The target is the SOS response-associated peptidase family protein from Sphingobium.

Target sequence: MAEIEMIEAVWGSNPRFADGVRYEFIRSEGRQFPGHRCLVAASEFHIRNGEKKFRAFREDGNFFYLAAIWEPAMGEWPVSYRIITLDANPDVIRYQARHGAIIERRDAQKWLDFAVPEAELLVTPPADIFTVEEILTKPVQTSLAF

Starting minibinder: MDDFFEIVGVYFEKNGKPVRFNPDSEKTYPKDLDELVKLLEENGYKLSDKEPEYKWAIIFTTKEDAEKIRKQ

The two are predicted to dock like this:
Amino acid sequence: MAEIEMIEAVWGSNPRFADGVRYEFIRSEGRQFPGHRCLVAASEFHIRNGEKKFRAFREDGNFFYLAAIWEPAMGEWPVSYRIITLDANPDVIRYQARHGAIIERRDAQKWLDFAVPEAELLVTPPADIFTVEEILTKPVQTSLAF
Amino acid sequence: MDDFFEIVGVYFEKNGKPVRFNPDSEKTYPKDLDELVKLLEENGYKLSDKEPEYKWAIIFTTKEDAEKIRKQ
Repeated sequence: MAEIEMIEAVWGSNPRFADGVRYEFIRSEGRQFPGHRCLVAASEFHIRNGEKKFRAFREDGNFFYLAAIWEPAMGEWPVSYRIITLDANPDVIRYQARHGAIIERRDAQKWLDFAVPEAELLVTPPADIFTVEEILTKPVQTSLAF
Repeated sequence: MDDFFEIVGVYFEKNGKPVRFNPDSEKTYPKDLDELVKLLEENGYKLSDKEPEYKWAIIFTTKEDAEKIRKQ
């Protein structure tokens, strides 16, 4: 019987780091994750390309798991997580170079338990897992003809 | 790429307590959105349209790590 726990955490490390380094993400390349592993469920993610914004999601509307690491609470900043990133797959690459590492459901326990080498799990997924659509800055009010 | 993605659609009311999840082997991890929502509702969470101030999410981790976190 698998034992997973649900913990509430905030996305991003303590903002007291004022050096301009992003704290919501951590690149997988050249790095190992020997502890503090977690998973985040998401229904979509947003992409900024120039002045346009896009959303990436599964066509069937289901969620997906993202590989992440957690960091302990520090001062008044709560426990937090950072998304592990890698090179974008073919669905996303033309909009931006990277996205979060996807963990398939069958691999979730392997990731959390350190059961296989990271390189087997932190891989750019194949094409046709995301649909990407532009997000309009204003709602379309019936072709604005009304 | 500070804004290259945001997690959307899995915002839940904070009810203050993580709960242990012990599914049978066939449902260790939810397979689709309906199962995820049912799991969270059974554990006292409610689906919400409101984005929390700190972009709170529920993360899944091991029993050992959860115990470390809860002792904070």

Every structure and outcome here is a computational prediction, and none comes from a binding assay.

Trial 1, F4L/F21A/N22P, is expected to leave binding about the same. The binder's Phe4 rests against target Phe25, which leucine only grazes. Alanine at binder position 21 gives up the packing and backbone pairing with target Ile4, and Pro22 finds no lasting partner. These peripheral contacts seem dispensable, or their loss is offset elsewhere. The starting design remains the incumbent.

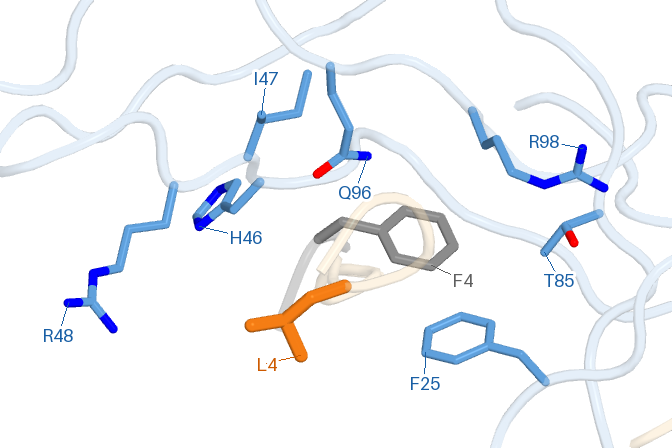
F4L near target Phe25 and Gln96, with the old side chain in gray, the new one in orange and target residues in blue. Throughout, dashed lines are the polar contacts of just the one model drawn; some don't hold up in repeat predictions, and the text doesn't count them.

Trial 2 makes D2E/F21Y/K31D, with no appreciable change expected. In the binder, Glu2 stays marginal, and Tyr21 only brushes target Ile4. Asp31 exchanges lysine's packing against target Arg105 for a backbone hydrogen bond to target Asn62, without forming the salt bridge its charge might suggest. The incumbent stays.

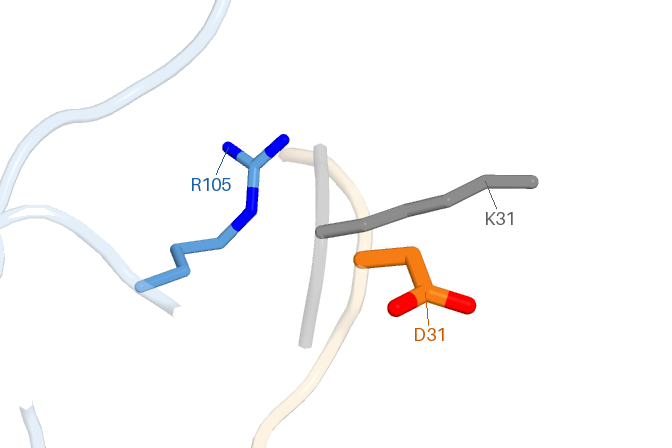
K31D beside target Arg105.

In trial 3, F5Y/L33M/K55G is expected to help greatly. Like the phenylalanine before it, binder Tyr5 lies against target Phe25, Phe45 and His99, but it also hydrogen-bonds to the backbone of Gly100. A hydroxyl can give an aromatic ring just such a polar anchor. Binder Met33 packs against target Phe63, while Gly55 keeps the backbone pairing with target Trp11 without a side chain. The credit cannot be divided, and all three edits enter the new incumbent.

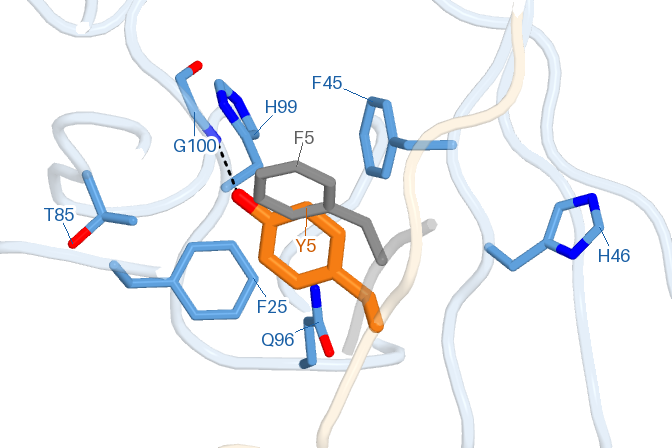
F5Y among target Phe25, Phe45, Gln96, His99 and Gly100.

Trial 4, D2S/I7Y, is expected to hurt. Binder position 2 loses only a faint contact, and Tyr7 meets the same target residues as isoleucine: Trp11, Leu66 and Ile83. Farther away, binder Val19 and Phe21 lose their backbone pairing with the target's first strand. A larger, more polar ring may sit awkwardly in this hydrophobic patch and disturb the rest. Neither edit is kept.

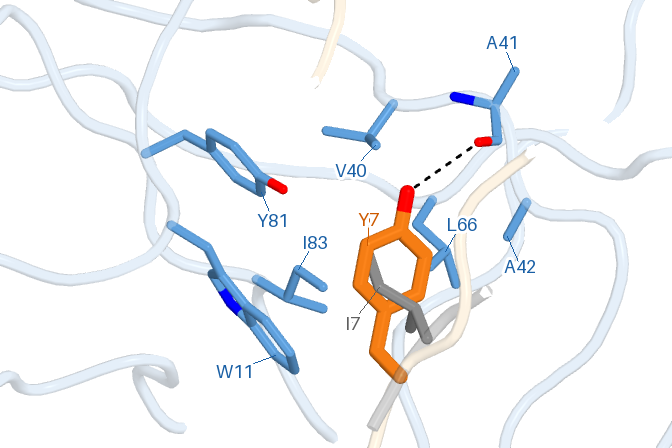
I7Y near target Trp11, Leu66 and Ile83.

Harm is also expected from trial 5, Y5F/K31E/K68E. Binder Phe5 keeps its aromatic neighbors but loses the hydrogen bond to target Gly100. Binder Glu31 stops packing against target Arg105, though it makes a backbone hydrogen bond there, and Glu68 settles against target Trp70. The result fits a useful role for the tyrosine hydroxyl, but two charge reversals prevent a firm assignment. The incumbent is unchanged.

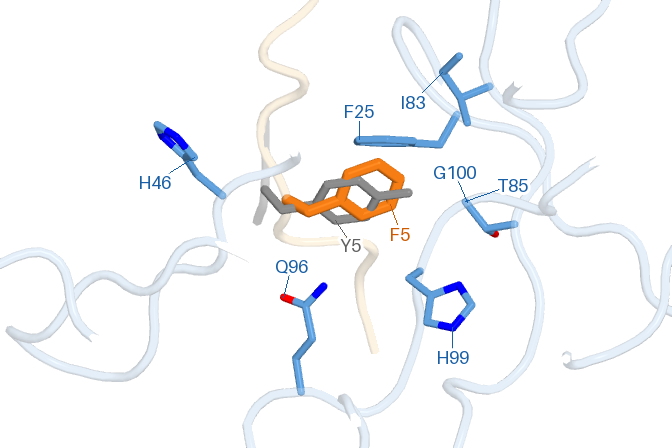
Y5F near target Phe25, His99 and Gly100.

Trial 6 combines P30W/L40V/F60I and is expected to hurt. Binder Val40 and Ile60 both lose their predecessors' contact with target Met6, although Ile60 still pairs with the backbone of target Leu39. The bulky binder Trp30 now lies along target Ile4, Glu5 and Met6, and the binder shifts, losing the backbone pairing of its Val19 and Phe21. The new ring apparently does not repay this rearrangement, and the edits are dropped.

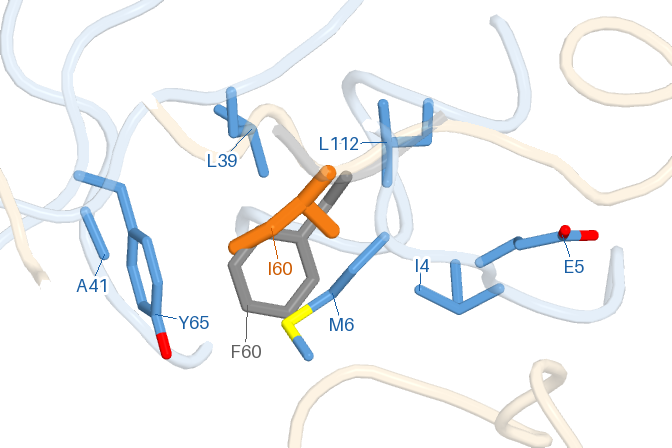
F60I among target Ile4, Met6, Leu39 and Tyr65.

Trial 7, D2S/P23I/Y54M, is expected to help. The binder repositions, and where its Pro23 touched target Ala2, Ile4 and Gln109, Ile23 lies on Ala41, Ala42, Ser43 and Phe63, a largely nonpolar surface suited to a branched hydrocarbon. Binder Met54 keeps tyrosine's contacts with target Val10 and Trp77 and adds Pro78. Binder Lys17 gains a salt bridge to target Glu8, while Ser2 has no steady partner. The gain may owe much to the new placement, and this design becomes the incumbent.

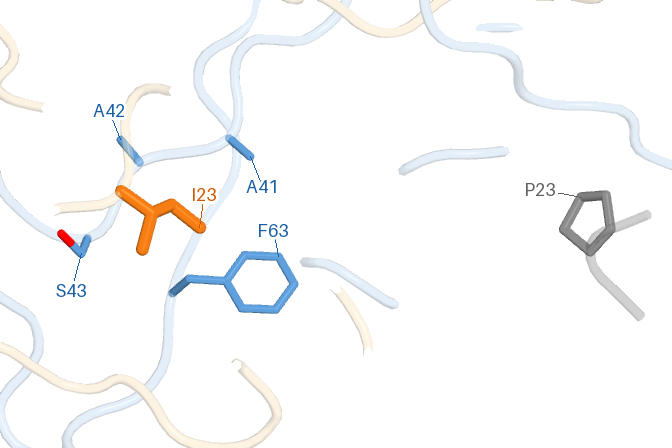
P23I beside target Ala41, Ala42, Ser43 and Phe63, with the old binder overlaid on the new pose.

A large loss is expected from trial 8, N22L/Q72Y. Binder Asn22 packs against target Val40 and pairs with the backbone of Ser43, whereas Leu22 ends up by target Glu3 and Glu5. As the binder moves, its Ile23 leaves target Ala42 and Ser43. Binder Tyr72 gains target Trp70 but loses glutamine's hydrogen bond to the Ala73 backbone. Displacement of the loop holding Asn22 is a plausible cause. Both edits are discarded.

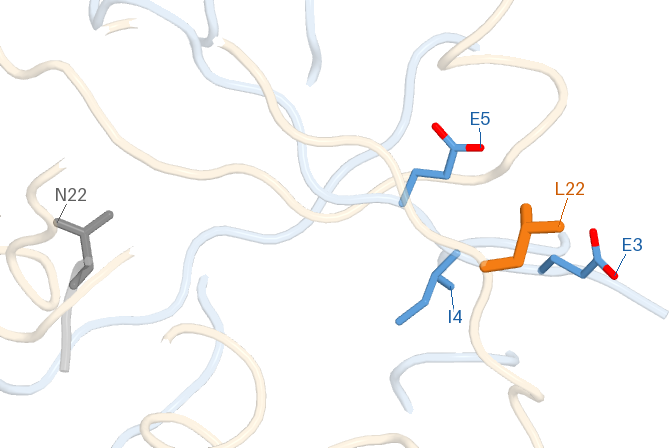
N22L near target Glu3, Ile4 and Glu5, with the old binder overlaid on the new pose.

Trial 9, T28E/K68F/R70N, is expected to hurt. Binder Thr28 hydrogen-bonds to target Glu44 and Arg55, and glutamate holds neither. Binder Arg70 forms a salt bridge with target Glu5 and a hydrogen bond to the Met6 backbone, both lost with the shorter, neutral asparagine. Binder Phe68 does pack against target Trp70, but that seems too little to replace the polar links. The incumbent stands.

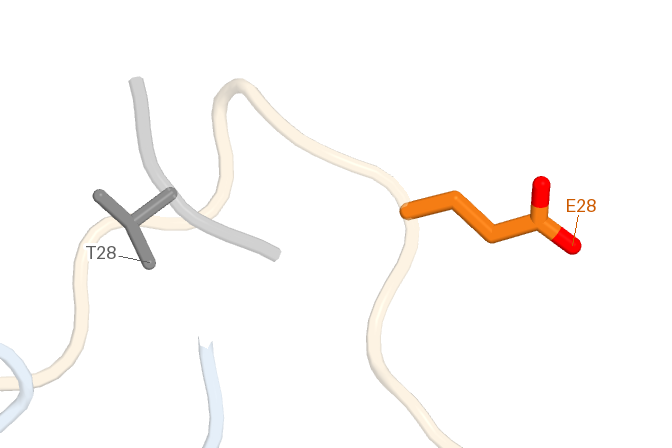
T28E with the old binder overlaid on the new pose and no target residue near enough to draw.

With K17E/K63H/Q72F, trial 10 is expected to hurt as well. Reversing the charge of binder Lys17 removes its salt bridge to target Glu8, which would tend to repel a glutamate. Binder His63 adds a hydrogen bond to target Glu5, while Phe72 trades the hydrogen bond to target Ala73 for packing on Trp70. The binder shifts, and its Asn22 leaves target Val40. The lost charge pair is a likely contributor, and nothing is retained.

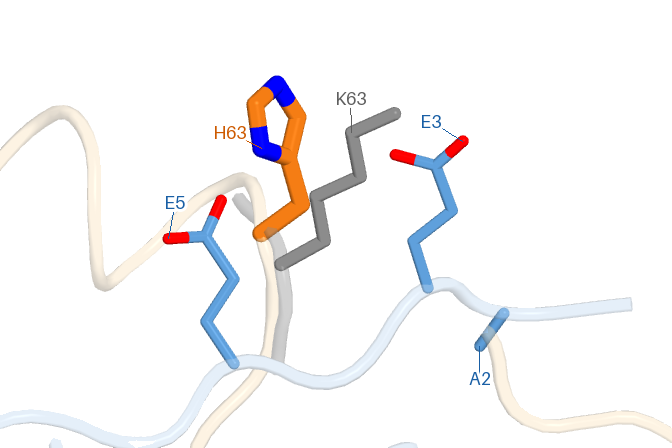
K63H beside target Ala2, Glu3 and Glu5.

Trial 11 introduces F4M/V19T/I69V, which is expected to hurt. Binder Met4 lacks phenylalanine's packing against target Arg48 and its backbone hydrogen bond to Gln96. Binder Thr19, though shaped like valine, no longer rests on target Glu8. Binder Val69 still reaches target Ile7, Trp70 and Val79, with one carbon fewer to bury. Several small packing losses may add up, and the incumbent is kept.

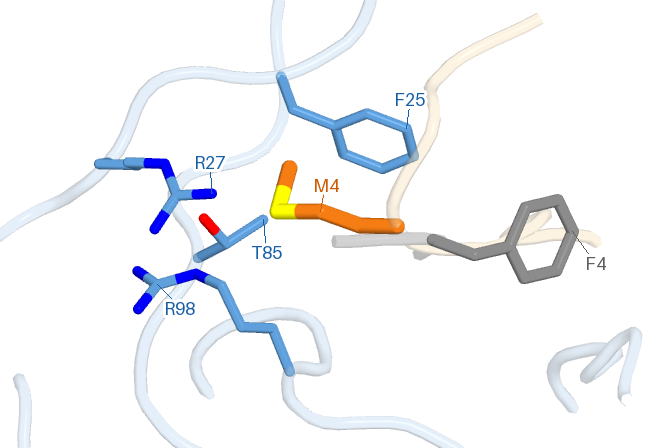
F4M near target Phe25, Arg27, Thr85 and Arg98, with the old binder overlaid on the new pose.

Trial 12, N22S/D65E, is expected to hurt badly. Binder Glu65 preserves aspartate's hydrogen bond to target Trp70 and adds one to the His36 backbone, but no longer packs on the ring. Binder Ser22 leaves target Val40 and Ser43 for Glu3, and the bridge from binder Lys17 to target Glu8 disappears. Serine could in principle make the same backbone bonds, so asparagine may matter by shaping the loop. The edits are set aside.

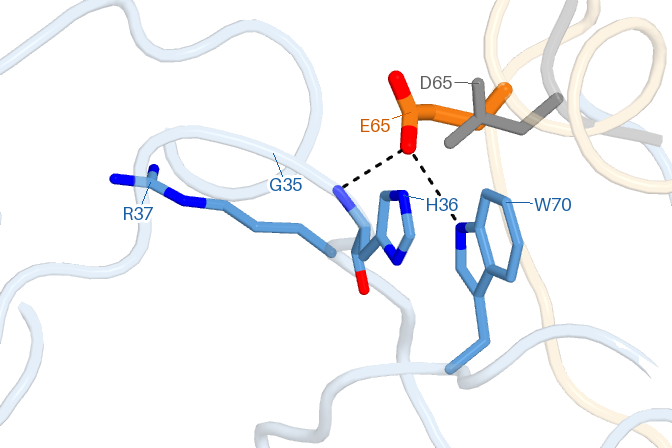
D65E near target His36, Arg37 and Trp70.

For trial 13, F4I/N22S/Y29N/M54A, the expected harm is again large. Binder Ile4 loses target Arg48, and Ala54 gives up methionine's packing on target Val10, Trp77 and Pro78. Binder Asn29 forfeits only a glancing contact. Ser22 has no stable partner, and binder Lys17 and Val19 once more part from target Glu8. The recurrence casts suspicion on N22S, though the other losses may contribute. The incumbent remains.

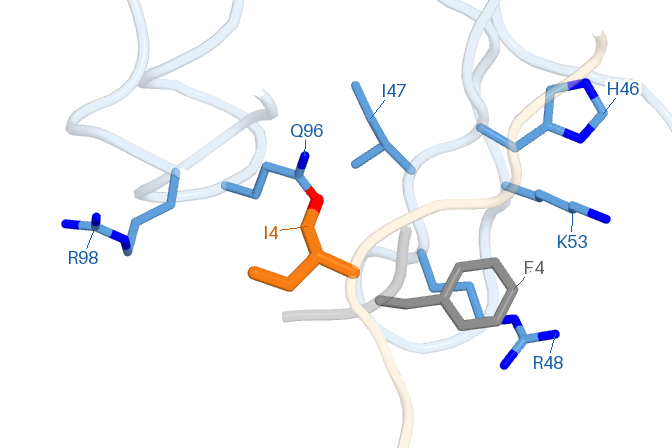
F4I near target His46, Arg48 and Gln96.

Trial 14, V19K/I59M/D65L/I69F, is expected to hurt severely. No reliable bound arrangement emerges, so only the old contacts offer clues. Binder Ile59 sits against target Ile7, Ala9, Cys38 and Tyr81, and binder Ile69 against target Ile7, Trp70 and Val79. Longer or bulkier replacements could crowd this core, while binder Leu65 lacks aspartate's means of bonding to Trp70. Lys19 replaces a valine resting on target Glu8, with unknown effect. None is carried forward.

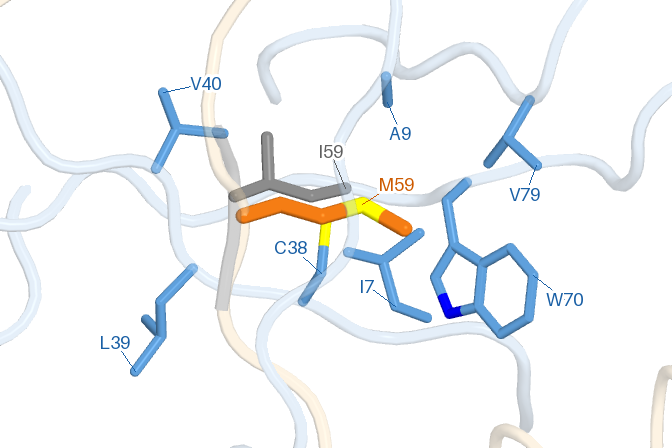
I59M among target Ile7, Ala9, Cys38 and Val79.

Trial 15, N22S/D24T/M54Y/T61V, is expected to hurt. Binder Ser22 and Thr24 abandon target Ser43 and hydrogen-bond to Glu5 instead, so removing Asp24's like-charge encounter with target Glu44 brings no net benefit. Binder Tyr54 pairs with the backbone of target Trp11 but loses methionine's packing. Binder Val61 keeps its strand pairing yet, lacking a hydroxyl, drops the hydrogen bond to the target Arg37 backbone. Any of these losses could matter, and the incumbent holds.

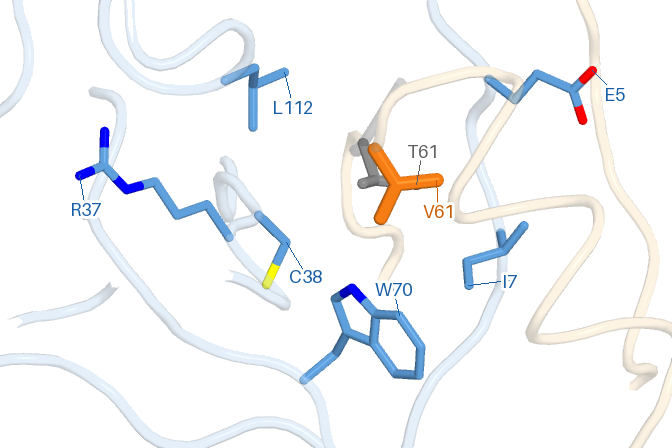
T61V near target Glu5, Arg37 and Cys38.

Trial 16, S2T/V8S/L40A/E42K, is expected to help, though the edited residues' contacts do not show why. Binder Thr2 only skims target Arg48, Ser8 loses valine's packing on target Glu44 and His46, Ala40 still touches target Met6, and Lys42 has no regular partner. Elsewhere, binder Phe21 gains target Met6 and binder Asn22 hydrogen-bonds to target Tyr81, so smaller side chains may let the binder settle differently. This is the new incumbent.

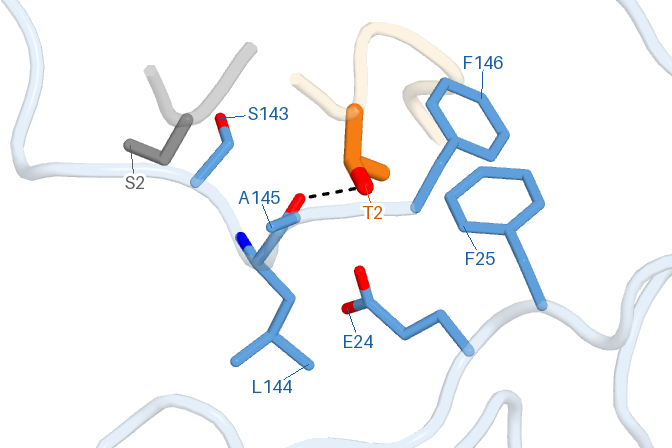
S2T near target Glu24, Phe25 and residues Ser143 to Phe146, with the old binder overlaid on the new pose.

An improvement is expected from trial 17, T2S/F21L. Binder position 2 remains marginal, and Leu21 touches target Met6 more lightly than phenylalanine does. Meanwhile binder Ile23 gains packing on target Ala41 and Phe63, and binder Asn43 on target Glu5, although the bond from binder Asn22 to target Tyr81 is lost. The benefit may be indirect, with leucine leaving its neighbors more room. Both edits are kept.

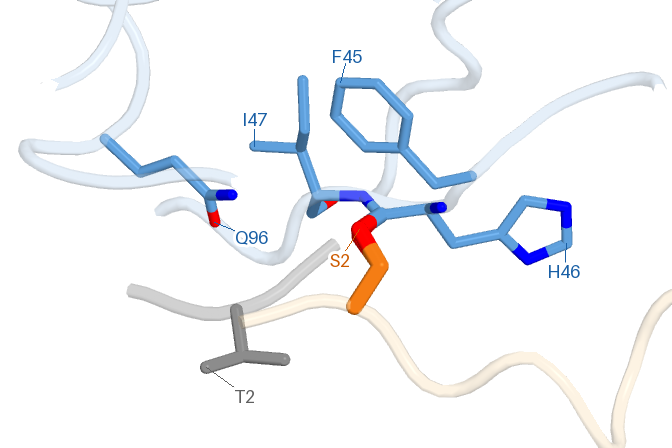
T2S near target Phe45, His46 and Gln96, with the old binder overlaid on the new pose.

The design from trial 17 is the best overall and is predicted to bind far better than the start, with a confidently modelled interface. It carries D2S/F5Y/V8S/F21L/P23I/L33M/L40A/E42K/Y54M/K55G.

Final sequence: MSDFYEISGVYFEKNGKPVRLNIDSEKTYPKDMDELVKLAEKNGYKLSDKEPEMGWAIIFTTKEDAEKIRKQ

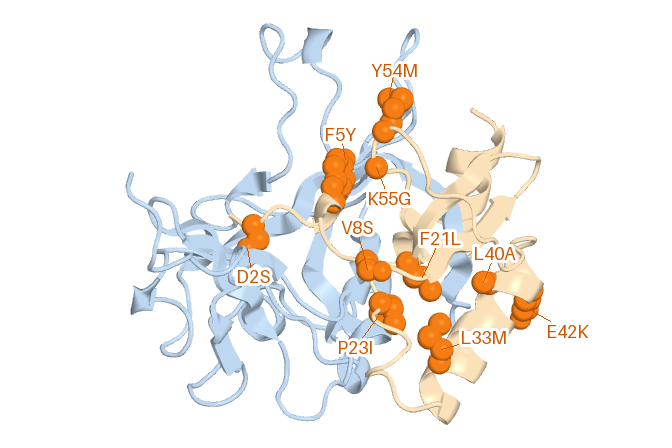
The final complex, with the target in pale blue, the binder in pale orange and side chains that differ from the start as orange spheres.

The predictions favor a binder built around the strand from its Ala57 to Thr61, paired with the backbone of target Glu5, Ile7, Ala9 and Leu39. Around it they favor fitted hydrophobic side chains: binder Ile59 and Ile69 over target Ile7, Phe60 against target Met6 and Tyr65, Ile23 on target Ala41, Ala42 and Phe63, and Met54 on target Trp77. The favored polar links join binder Lys17 to target Glu8, Arg70 to target Glu5, Asp65 to target Trp70, and Thr61 to the target Arg37 backbone.

They also favor keeping binder Asn22, whose backbone pairs with target Ser43, since every design replacing it after trial 7 fares worse. The binder's N-terminal loop is less settled: Tyr5 arrives with a large predicted gain but is not among the final contacts, while binder Phe4 ends up on target Trp11, Phe45, Leu66 and Ile83. Because the edits come in groups, these preferences remain inferences. The changes to avoid appear to be crowding the hydrophobic core, removing the positive charges facing target Glu5 and Glu8, and giving up hydrogen bonds for extra aromatic contact with target Trp70.